The target is SMC-Scp complex subunit ScpB from Spirochaetia, possibly a single domain of it.

Target sequence: MESDKSDLKGLVEALLFLSGEPLKLASIAKSVECEKHEARELLDELILDYQEKNGGFVLKEVAGAYLFVTNEKYSEILAKLFKEKKREQLSRSSLDTLAIIAYKQPITLSEIDEIRGVSSRAMVTSLISKKLVKPVGNKEVPGRPALYGTTKDFLLHFGLNKLSDLPTPVEVKELKFENLDDLIENGQE

Starting minibinder: MRRRRRSRRERRREEDEEIRRLMRELIRLMGEDSPMVKLVMAQYMRRMSRPSAISLLRWILSLIR

Predicted structure:
Amino acid sequence: MESDKSDLKGLVEALLFLSGEPLKLASIAKSVECEKHEARELLDELILDYQEKNGGFVLKEVAGAYLFVTNEKYSEILAKLFKEKKREQLSRSSLDTLAIIAYKQPITLSEIDEIRGVSSRAMVTSLISKKLVKPVGNKEVPGRPALYGTTKDFLLHFGLNKLSDLPTPVEVKELKFENLDDLIENGQE
Amino acid sequence: MRRRRRSRRERRREEDEEIRRLMRELIRLMGEDSPMVKLVMAQYMRRMSRPSAISLLRWILSLIR
């Protein structure tokens, strides 16, 4: 009966989509309750169908297992888009925000925004995801906004045992970096 | 292969050159007025060892690439 074979083919297709991982021929056949040779015929048909469509996905066989993959004709575009989206590097703005939090903590988003002159929510979110910044309480004013501070991971990388070892805001303000070479040579005393 | 022992003066010179290189790169990427540049320089002036300064600078640069 043609509707029964078409239904099985649709079920195999759905199984492969839902699984999201390679499935062996034997597992597919067992799951849809058919013989291995019947499952292979359905899979071979699906492979050809997706090749002829030449769409976003193709069905691939690797080492006796089957999975959907993206069409190779999109590999460069998807690699660029994925690399940009999956790039977990901090922006310059995020890195400067980290410095502001380090020497002004505990600090609210609005206080960071005042220092930077622009919105900082995205920067703080990035720093939290990198485990460099964390909430450390709430400011006791209307709205009780979150206060932010640096983490132990930040201290570790900065080579510090505790937060009090950071330069004070006054020390940072009083430094002038007008001549880097002289500062480096003189800074080691 | 036989490794020659470096003198303390040679090691310091190499470390100072690396610190200069890394600091210049950070300033090039962030700008002289960057709060991060100021914080790193303040920490360095506060008696950070040369190996620690190199480690800090490399870490910060790895965050921004």

Nothing here is measured in a lab: structures and outcomes alike are computed predictions.

## Variant 1: I27F/L56K

The likely effect of I27F/L56K is that predicted binding gets far weaker than for the starting sequence, our working design. In binder helix 1, F27 gains packing against target F177. In helix 3, K56 still lies against target F158, as leucine does. A charge beside that hydrophobic ring may be costly, but neither substitution is tested alone.

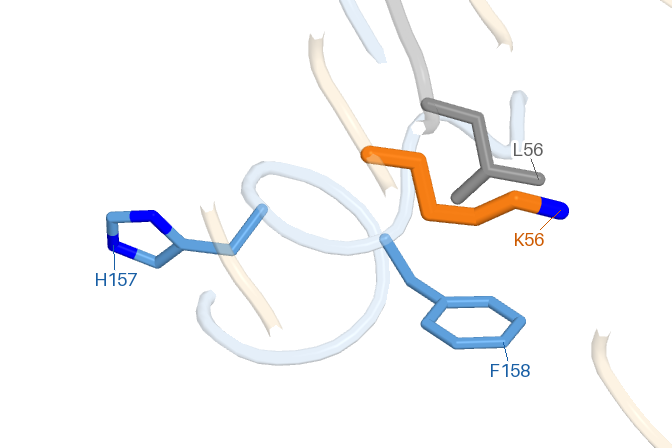
L56K beside target H157 and F158, with the old side chain gray, the new one orange and target residues blue. These views use one predicted model apiece and draw its polar contacts as dashes; the text goes by what most predictions agree on, which may be fewer bonds.

## Variant 2: E32D/L39Q/R47Q/L56M

Predicted affinity for the E32D/L39Q/R47Q/L56M variant goes down sharply. Binder L39, in helix 2, sits among target A99, F158 and P167, and glutamine loses F158. A polar amide plausibly suits this nonpolar patch poorly. The other substitutions remove no steady contact: D32 meets target F177, M56 keeps target F158, and Q47 stays unengaged.

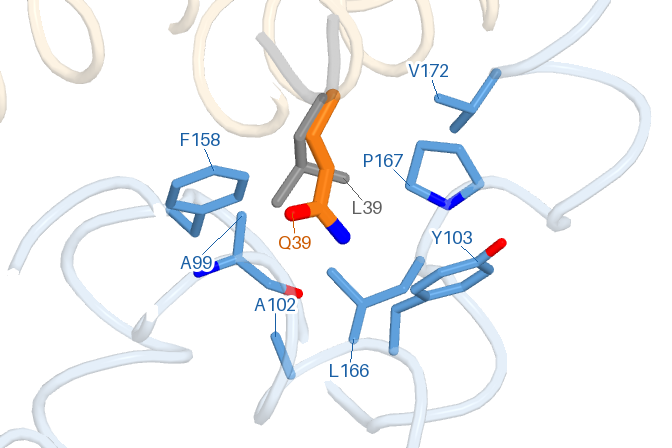
L39Q among target A99, Y103, F158 and P167.

## Variant 3: K38H/M41L

For K38H/M41L, the computed verdict is inconsequential, so the working design stands. Binder H38, like lysine, only grazes the target. Binder M41 reaches target F177, L180 and L183, whereas leucine keeps just L180, a loss that appears tolerable in this pair.

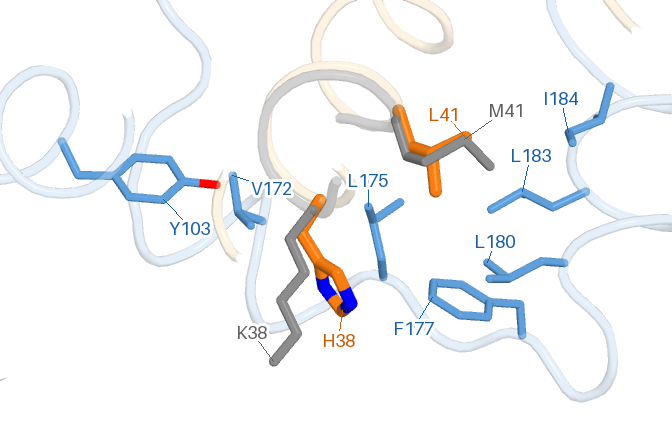
M41L and K38H near target V172, L175, F177 and L180.

## Variant 4: I19N/M36L

Should I19N/M36L be adopted, the target is expected to be held more weakly. In binder helix 1, asparagine gives up most of isoleucine's contact with target I184. In helix 2, M36 spans target L95, L98 and A99, while leucine keeps only L95 and the backbone hydrogen bond to target D96. Either loss of hydrophobic packing could be responsible.

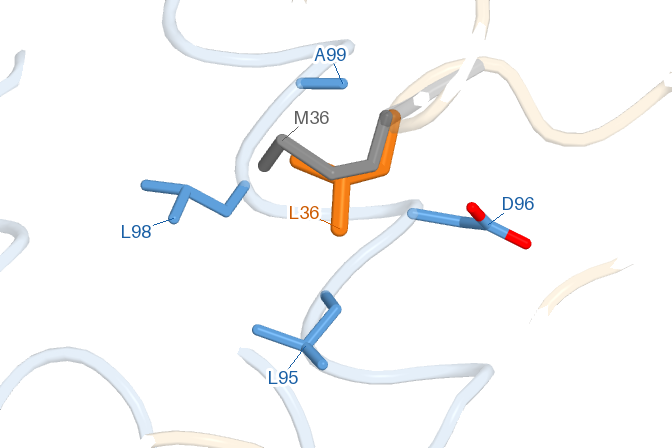
M36L beside target L95, D96, L98 and A99.

## Variant 5: Q43K/Y44N

The likely effect of Q43K/Y44N is weaker modelled binding. Binder Y44 rests against target I184 and Q188 and hydrogen-bonds to the I184 backbone; the much shorter asparagine makes no lasting contact. Binder K43 keeps target F158 but trades P167 for L160. Losing the tyrosine is the more obvious suspect.

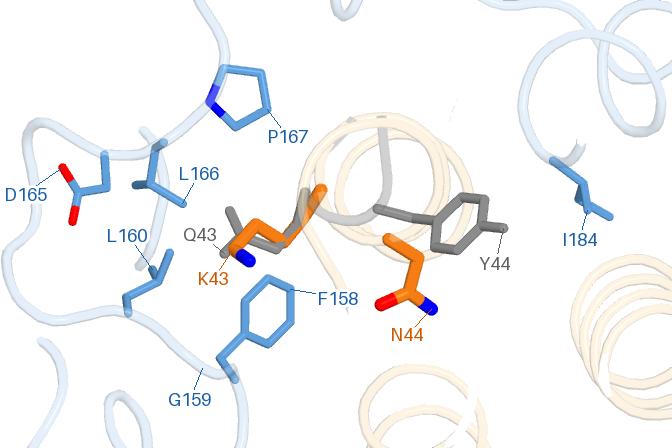
Q43K and Y44N with target F158, L160, P167 and I184.

## Variant 6: P35V/R50Q

Predicted affinity for the P35V/R50Q variant goes down. Binder P35 begins helix 2 against target D96 and I100. Valine, which has the backbone NH that proline lacks, hydrogen-bonds to D96 and shifts its packing to target A99. Binder Q50 loses arginine's contact with target Q188. The new bond apparently does not offset these losses.

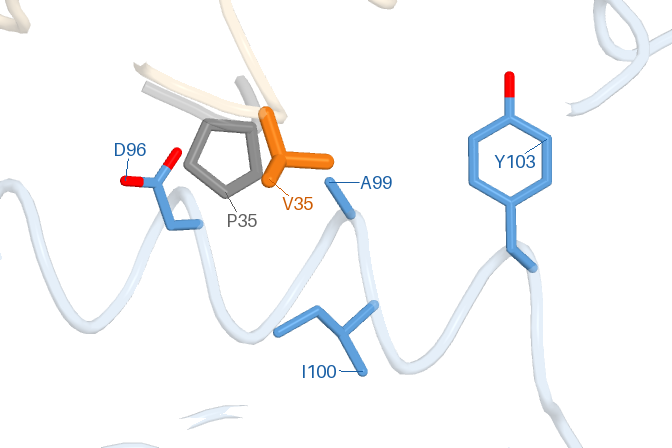
P35V near target D96, A99, I100 and Y103.

## Variant 7: R46D/L63I

For R46D/L63I, the computed verdict is detrimental. Binder R46, in helix 2, forms a salt bridge with target E171 and hydrogen-bonds to the backbone of target D165 and L166. Aspartate loses these and brings a negative charge to an acidic neighborhood, a probable penalty. Binder I63 also loses packing against target L90, though their backbone hydrogen bond survives.

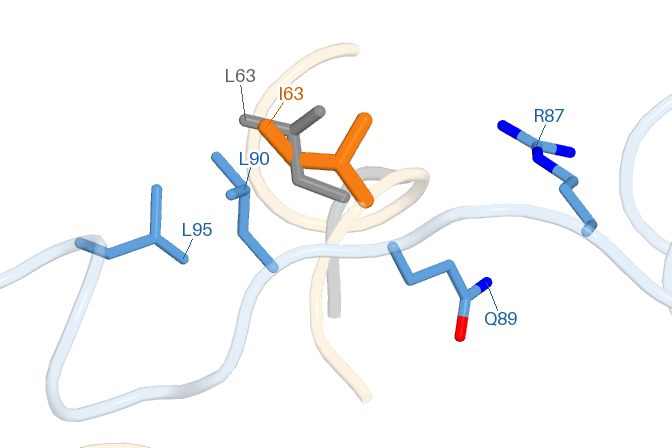
L63I near target Q89, L90 and L95, with the old binder laid onto the new pose.

## Variant 8: I19Q/A42V/R46D/I64W

Should I19Q/A42V/R46D/I64W be adopted, the predicted hold on the target becomes far weaker. The variant cannot be placed reliably, so its contacts are unknown. In the working design, A42 fits against target P167 and V172, and I64 against target R92 and L95. Larger residues might crowd these sites, compounding the charge reversal at binder position 46 and the polar substitution beside target I184.

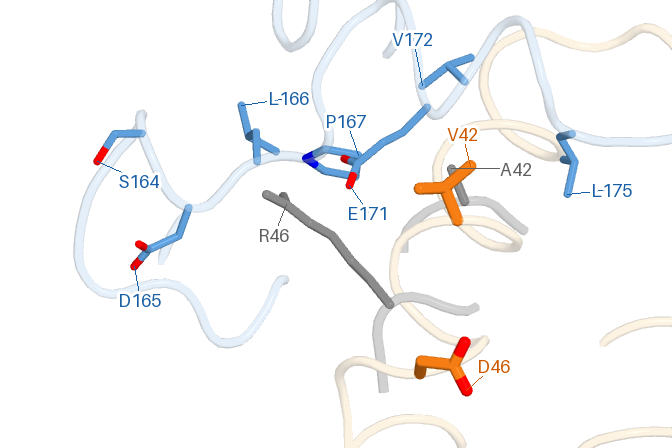
A42V and R46D with target D165, P167, E171 and V172.

## Variant 9: M36L/V37T

The likely effect of M36L/V37T is that predicted binding gets weaker. Binder position 37 has no stable target contact as either valine or threonine, while L36 again fails to reach target L98. Both variants carrying M36L fare worse, suggesting that this site prefers methionine's longer, unbranched chain.

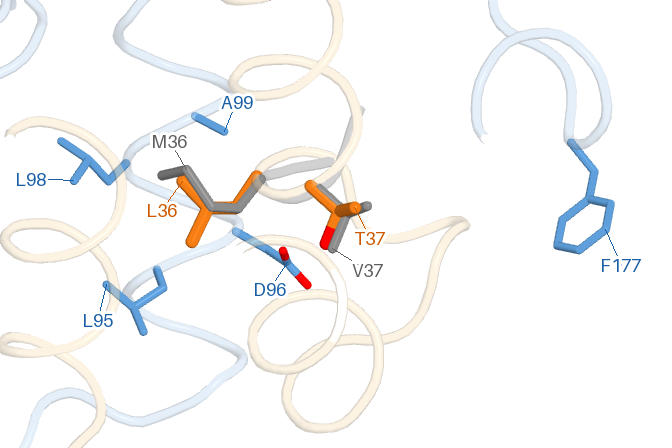
M36L and V37T with target L95, L98, A99 and F177.

## Variant 10: L29I/L63K

Predicted affinity for the L29I/L63K variant stays about the same, and neither substitution is kept. Binder K63 exchanges packing against target L95 for a salt bridge with target E88. Binder I29 gains packing and a backbone hydrogen bond with target R92. Gains and losses may roughly cancel.

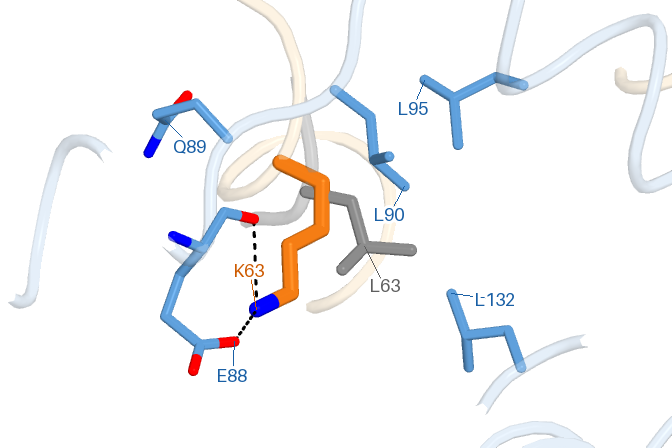
L63K beside target E88, L90 and L95.

## Variant 11: S52N/L56A

For S52N/L56A, the computed verdict is beneficial, and this becomes the working design. Binder N52 only brushes target G159, and A56 still touches target F158. Nearby, binder V40 now meets F158, and binder Q43 reaches target L160 and the D165 backbone, although some contacts elsewhere are lost. A smaller residue at 56 may let helix 2 settle closer, but its effect is not separated from that of S52N.

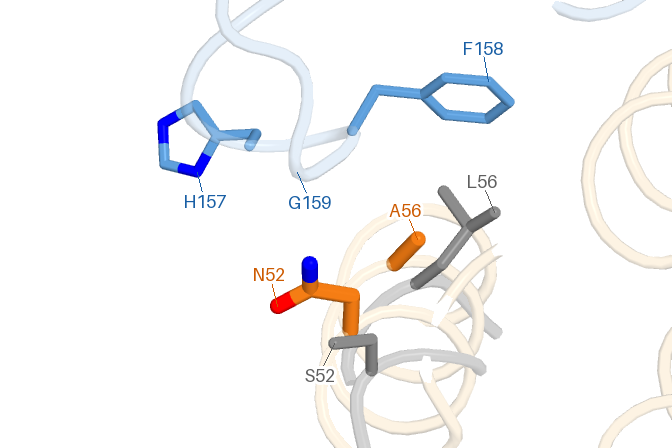
L56A and S52N beside target H157, F158 and G159.

## Variant 12: R20K/K38R/M48Q/S62D

Should R20K/K38R/M48Q/S62D be adopted, the target is expected to be held more tightly. All four enter the working design. Where lysine makes only glancing contact, binder R38 hydrogen-bonds to the backbone of target V172, K173 and L175, a role suited to its guanidinium group. Binder Q48 adds a hydrogen bond to the backbone of target F158. Binder K20 keeps target I184 and swaps G187 for E185, while binder D62 has no regular partner. The added hydrogen bonds may help, but no single substitution can claim the gain.

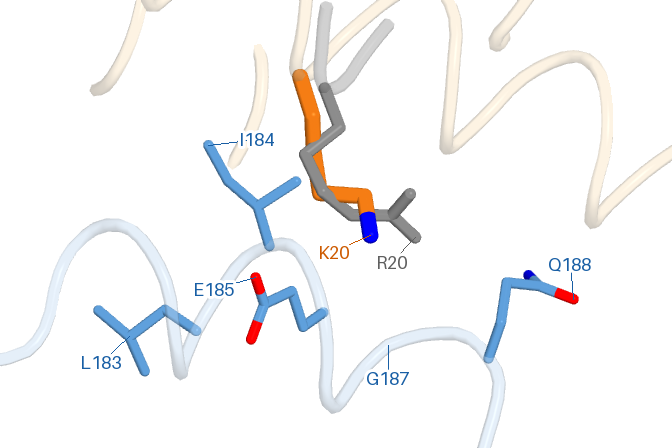
R20K near target I184, E185 and G187.

## Variant 13: M45L/R46K

The likely effect of M45L/R46K is weaker modelled binding. Binder K46 preserves the salt bridge with target E171 but loses arginine's hydrogen bonds to the backbone of target S164 and D165. Binder L45 only skims target L183, against which methionine packs. Positive charge alone seems insufficient at position 46.

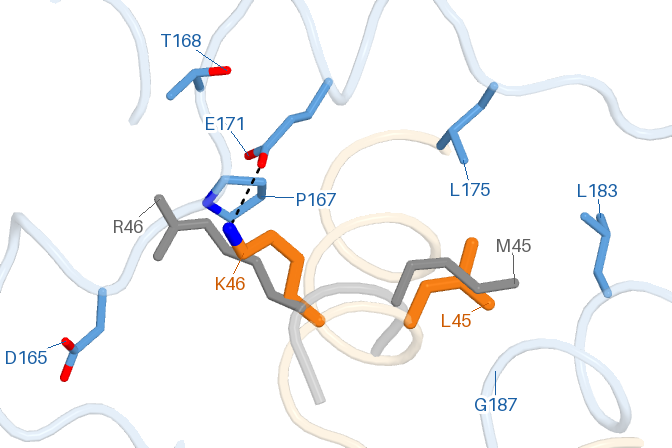
R46K and M45L with target D165, P167, E171 and L183.

## Variant 14: M45L/R47G

Predicted affinity for the M45L/R47G variant goes up, and both substitutions join the working design. Binder L45 now sits against target G187 as well as L183. Binder G47 makes only faint contact with target Q188, but glycine may ease the turn after helix 2. Since M45L appears here too, R46K looks the likelier cause of the previous decline.

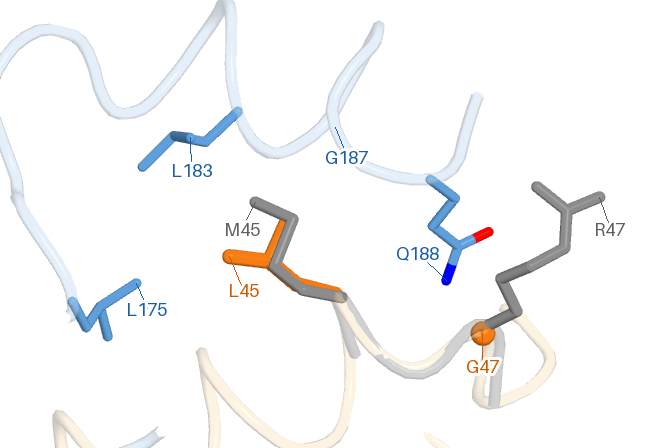
M45L and R47G near target L175, L183, G187 and Q188.

## Variant 15: Y44F/R46M

For Y44F/R46M, the computed verdict is detrimental. Binder F44, lacking the hydroxyl, loses tyrosine's hydrogen bonds and packing with target I184 and Q188 and lies against L183 instead. Binder M46 touches target E171 but loses the salt bridge and the bond to the target D165 backbone. Nonpolar bulk appears to be a poor replacement for these polar groups.

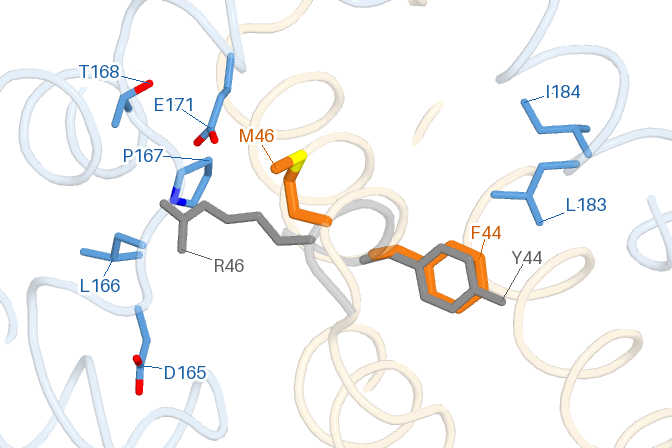
R46M and Y44F with target D165, E171, L183 and I184.

## Variant 16: M30Y/R50Y

Should M30Y/R50Y be adopted, the target is predicted to be held much more weakly. In the working design, M30 nestles against target R92 and L95, and R50 hydrogen-bonds to target Q188 and the I184 backbone. Rigid rings may fit poorly in place of these flexible chains, but there is no trustworthy structure of the variant complex to show it.

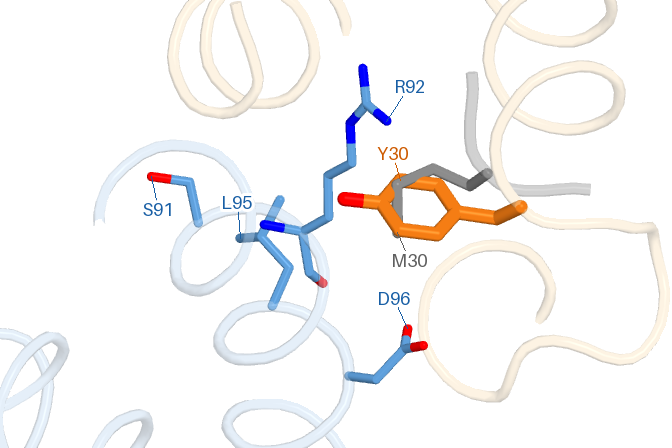
M30Y beside target S91, R92, L95 and D96.

## Variant 17: R38M/L45M

The likely effect of R38M/L45M is that predicted binding gets neither stronger nor weaker, leaving the working design unchanged. Binder M38 keeps contact with target L175 but loses arginine's hydrogen bonds, while the restored M45 touches target L175 and L183. Either those bonds matter less than they seem to, or the altered packing compensates.

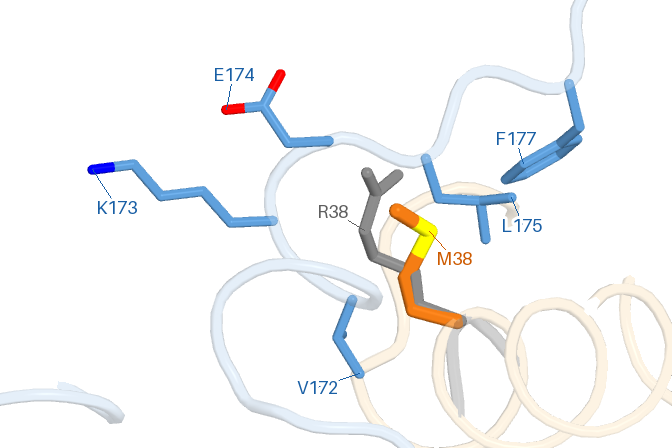
R38M near target V172, K173 and L175.

## Variant 18: R24K/L39M

Predicted affinity for the R24K/L39M variant goes down. Binder K24 retains the salt bridge with target D181 and adds packing against L180. Binder M39 keeps leucine's partners and adds target A102. These local contacts do not explain the decline, although binder D16 and M23 both lose touch with target I184.

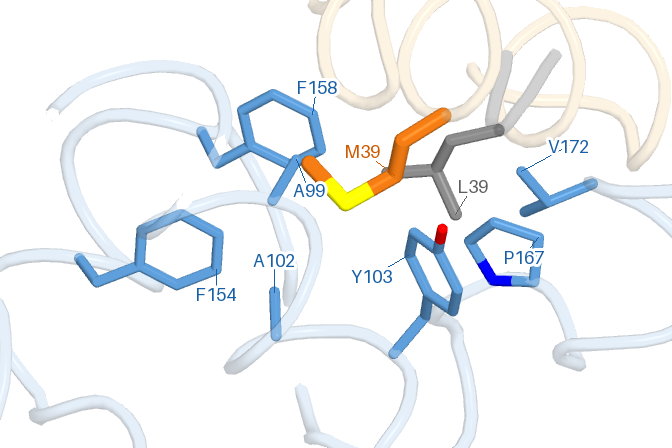
L39M among target A99, A102, Y103, F158 and P167.

## The resulting design

The best design overall is variant 14, predicted to bind far better than the start. It carries R20K/K38R/M45L/R47G/M48Q/S52N/L56A/S62D.

Final sequence: MRRRRRSRRERRREEDEEIKRLMRELIRLMGEDSPMVRLVMAQYLRGQSRPNAISALRWILDLIR

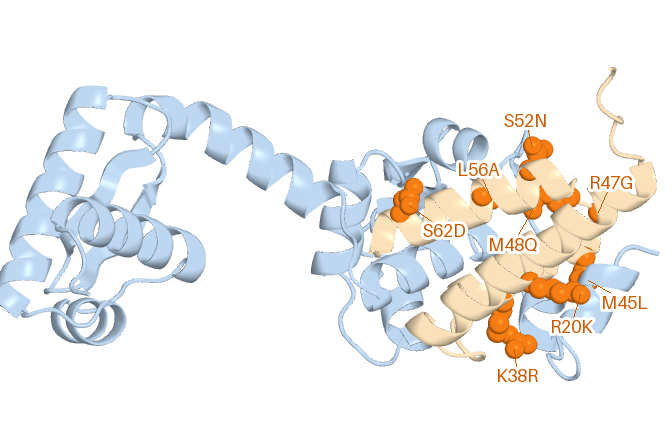
The whole final complex, with the target pale blue, the binder pale orange and side chains that differ from the start as orange spheres.

## What ScpB wants from a binder

Because substitutions always come in groups, preferences at single positions are inferences. The predictions favor a hydrophobic face on binder helix 2: methionine at 36 against target L95, L98 and A99, leucine at 39 against target F158 and P167, and probably a small residue at 42. Binder I19, M23 and I27 extend this packing over target F177, L180 and I184.

They also favor specific polar groups: arginine at binder position 46 for target E171 and the nearby backbone, tyrosine at 44, and arginine at 50 for target I184 and Q188. Alanine at binder position 56, glycine at 47 and glutamine at 48 each accompany gains, while positions 38, 41, 45 and 63 tolerate some change.

The predictions argue against polar residues at binder positions 19 and 39, leucine at 36, lysine at 56, and tyrosines at 30 and 50 together. Every tested replacement of binder L39, Y44 or R46, however conservative, accompanies weaker predicted binding.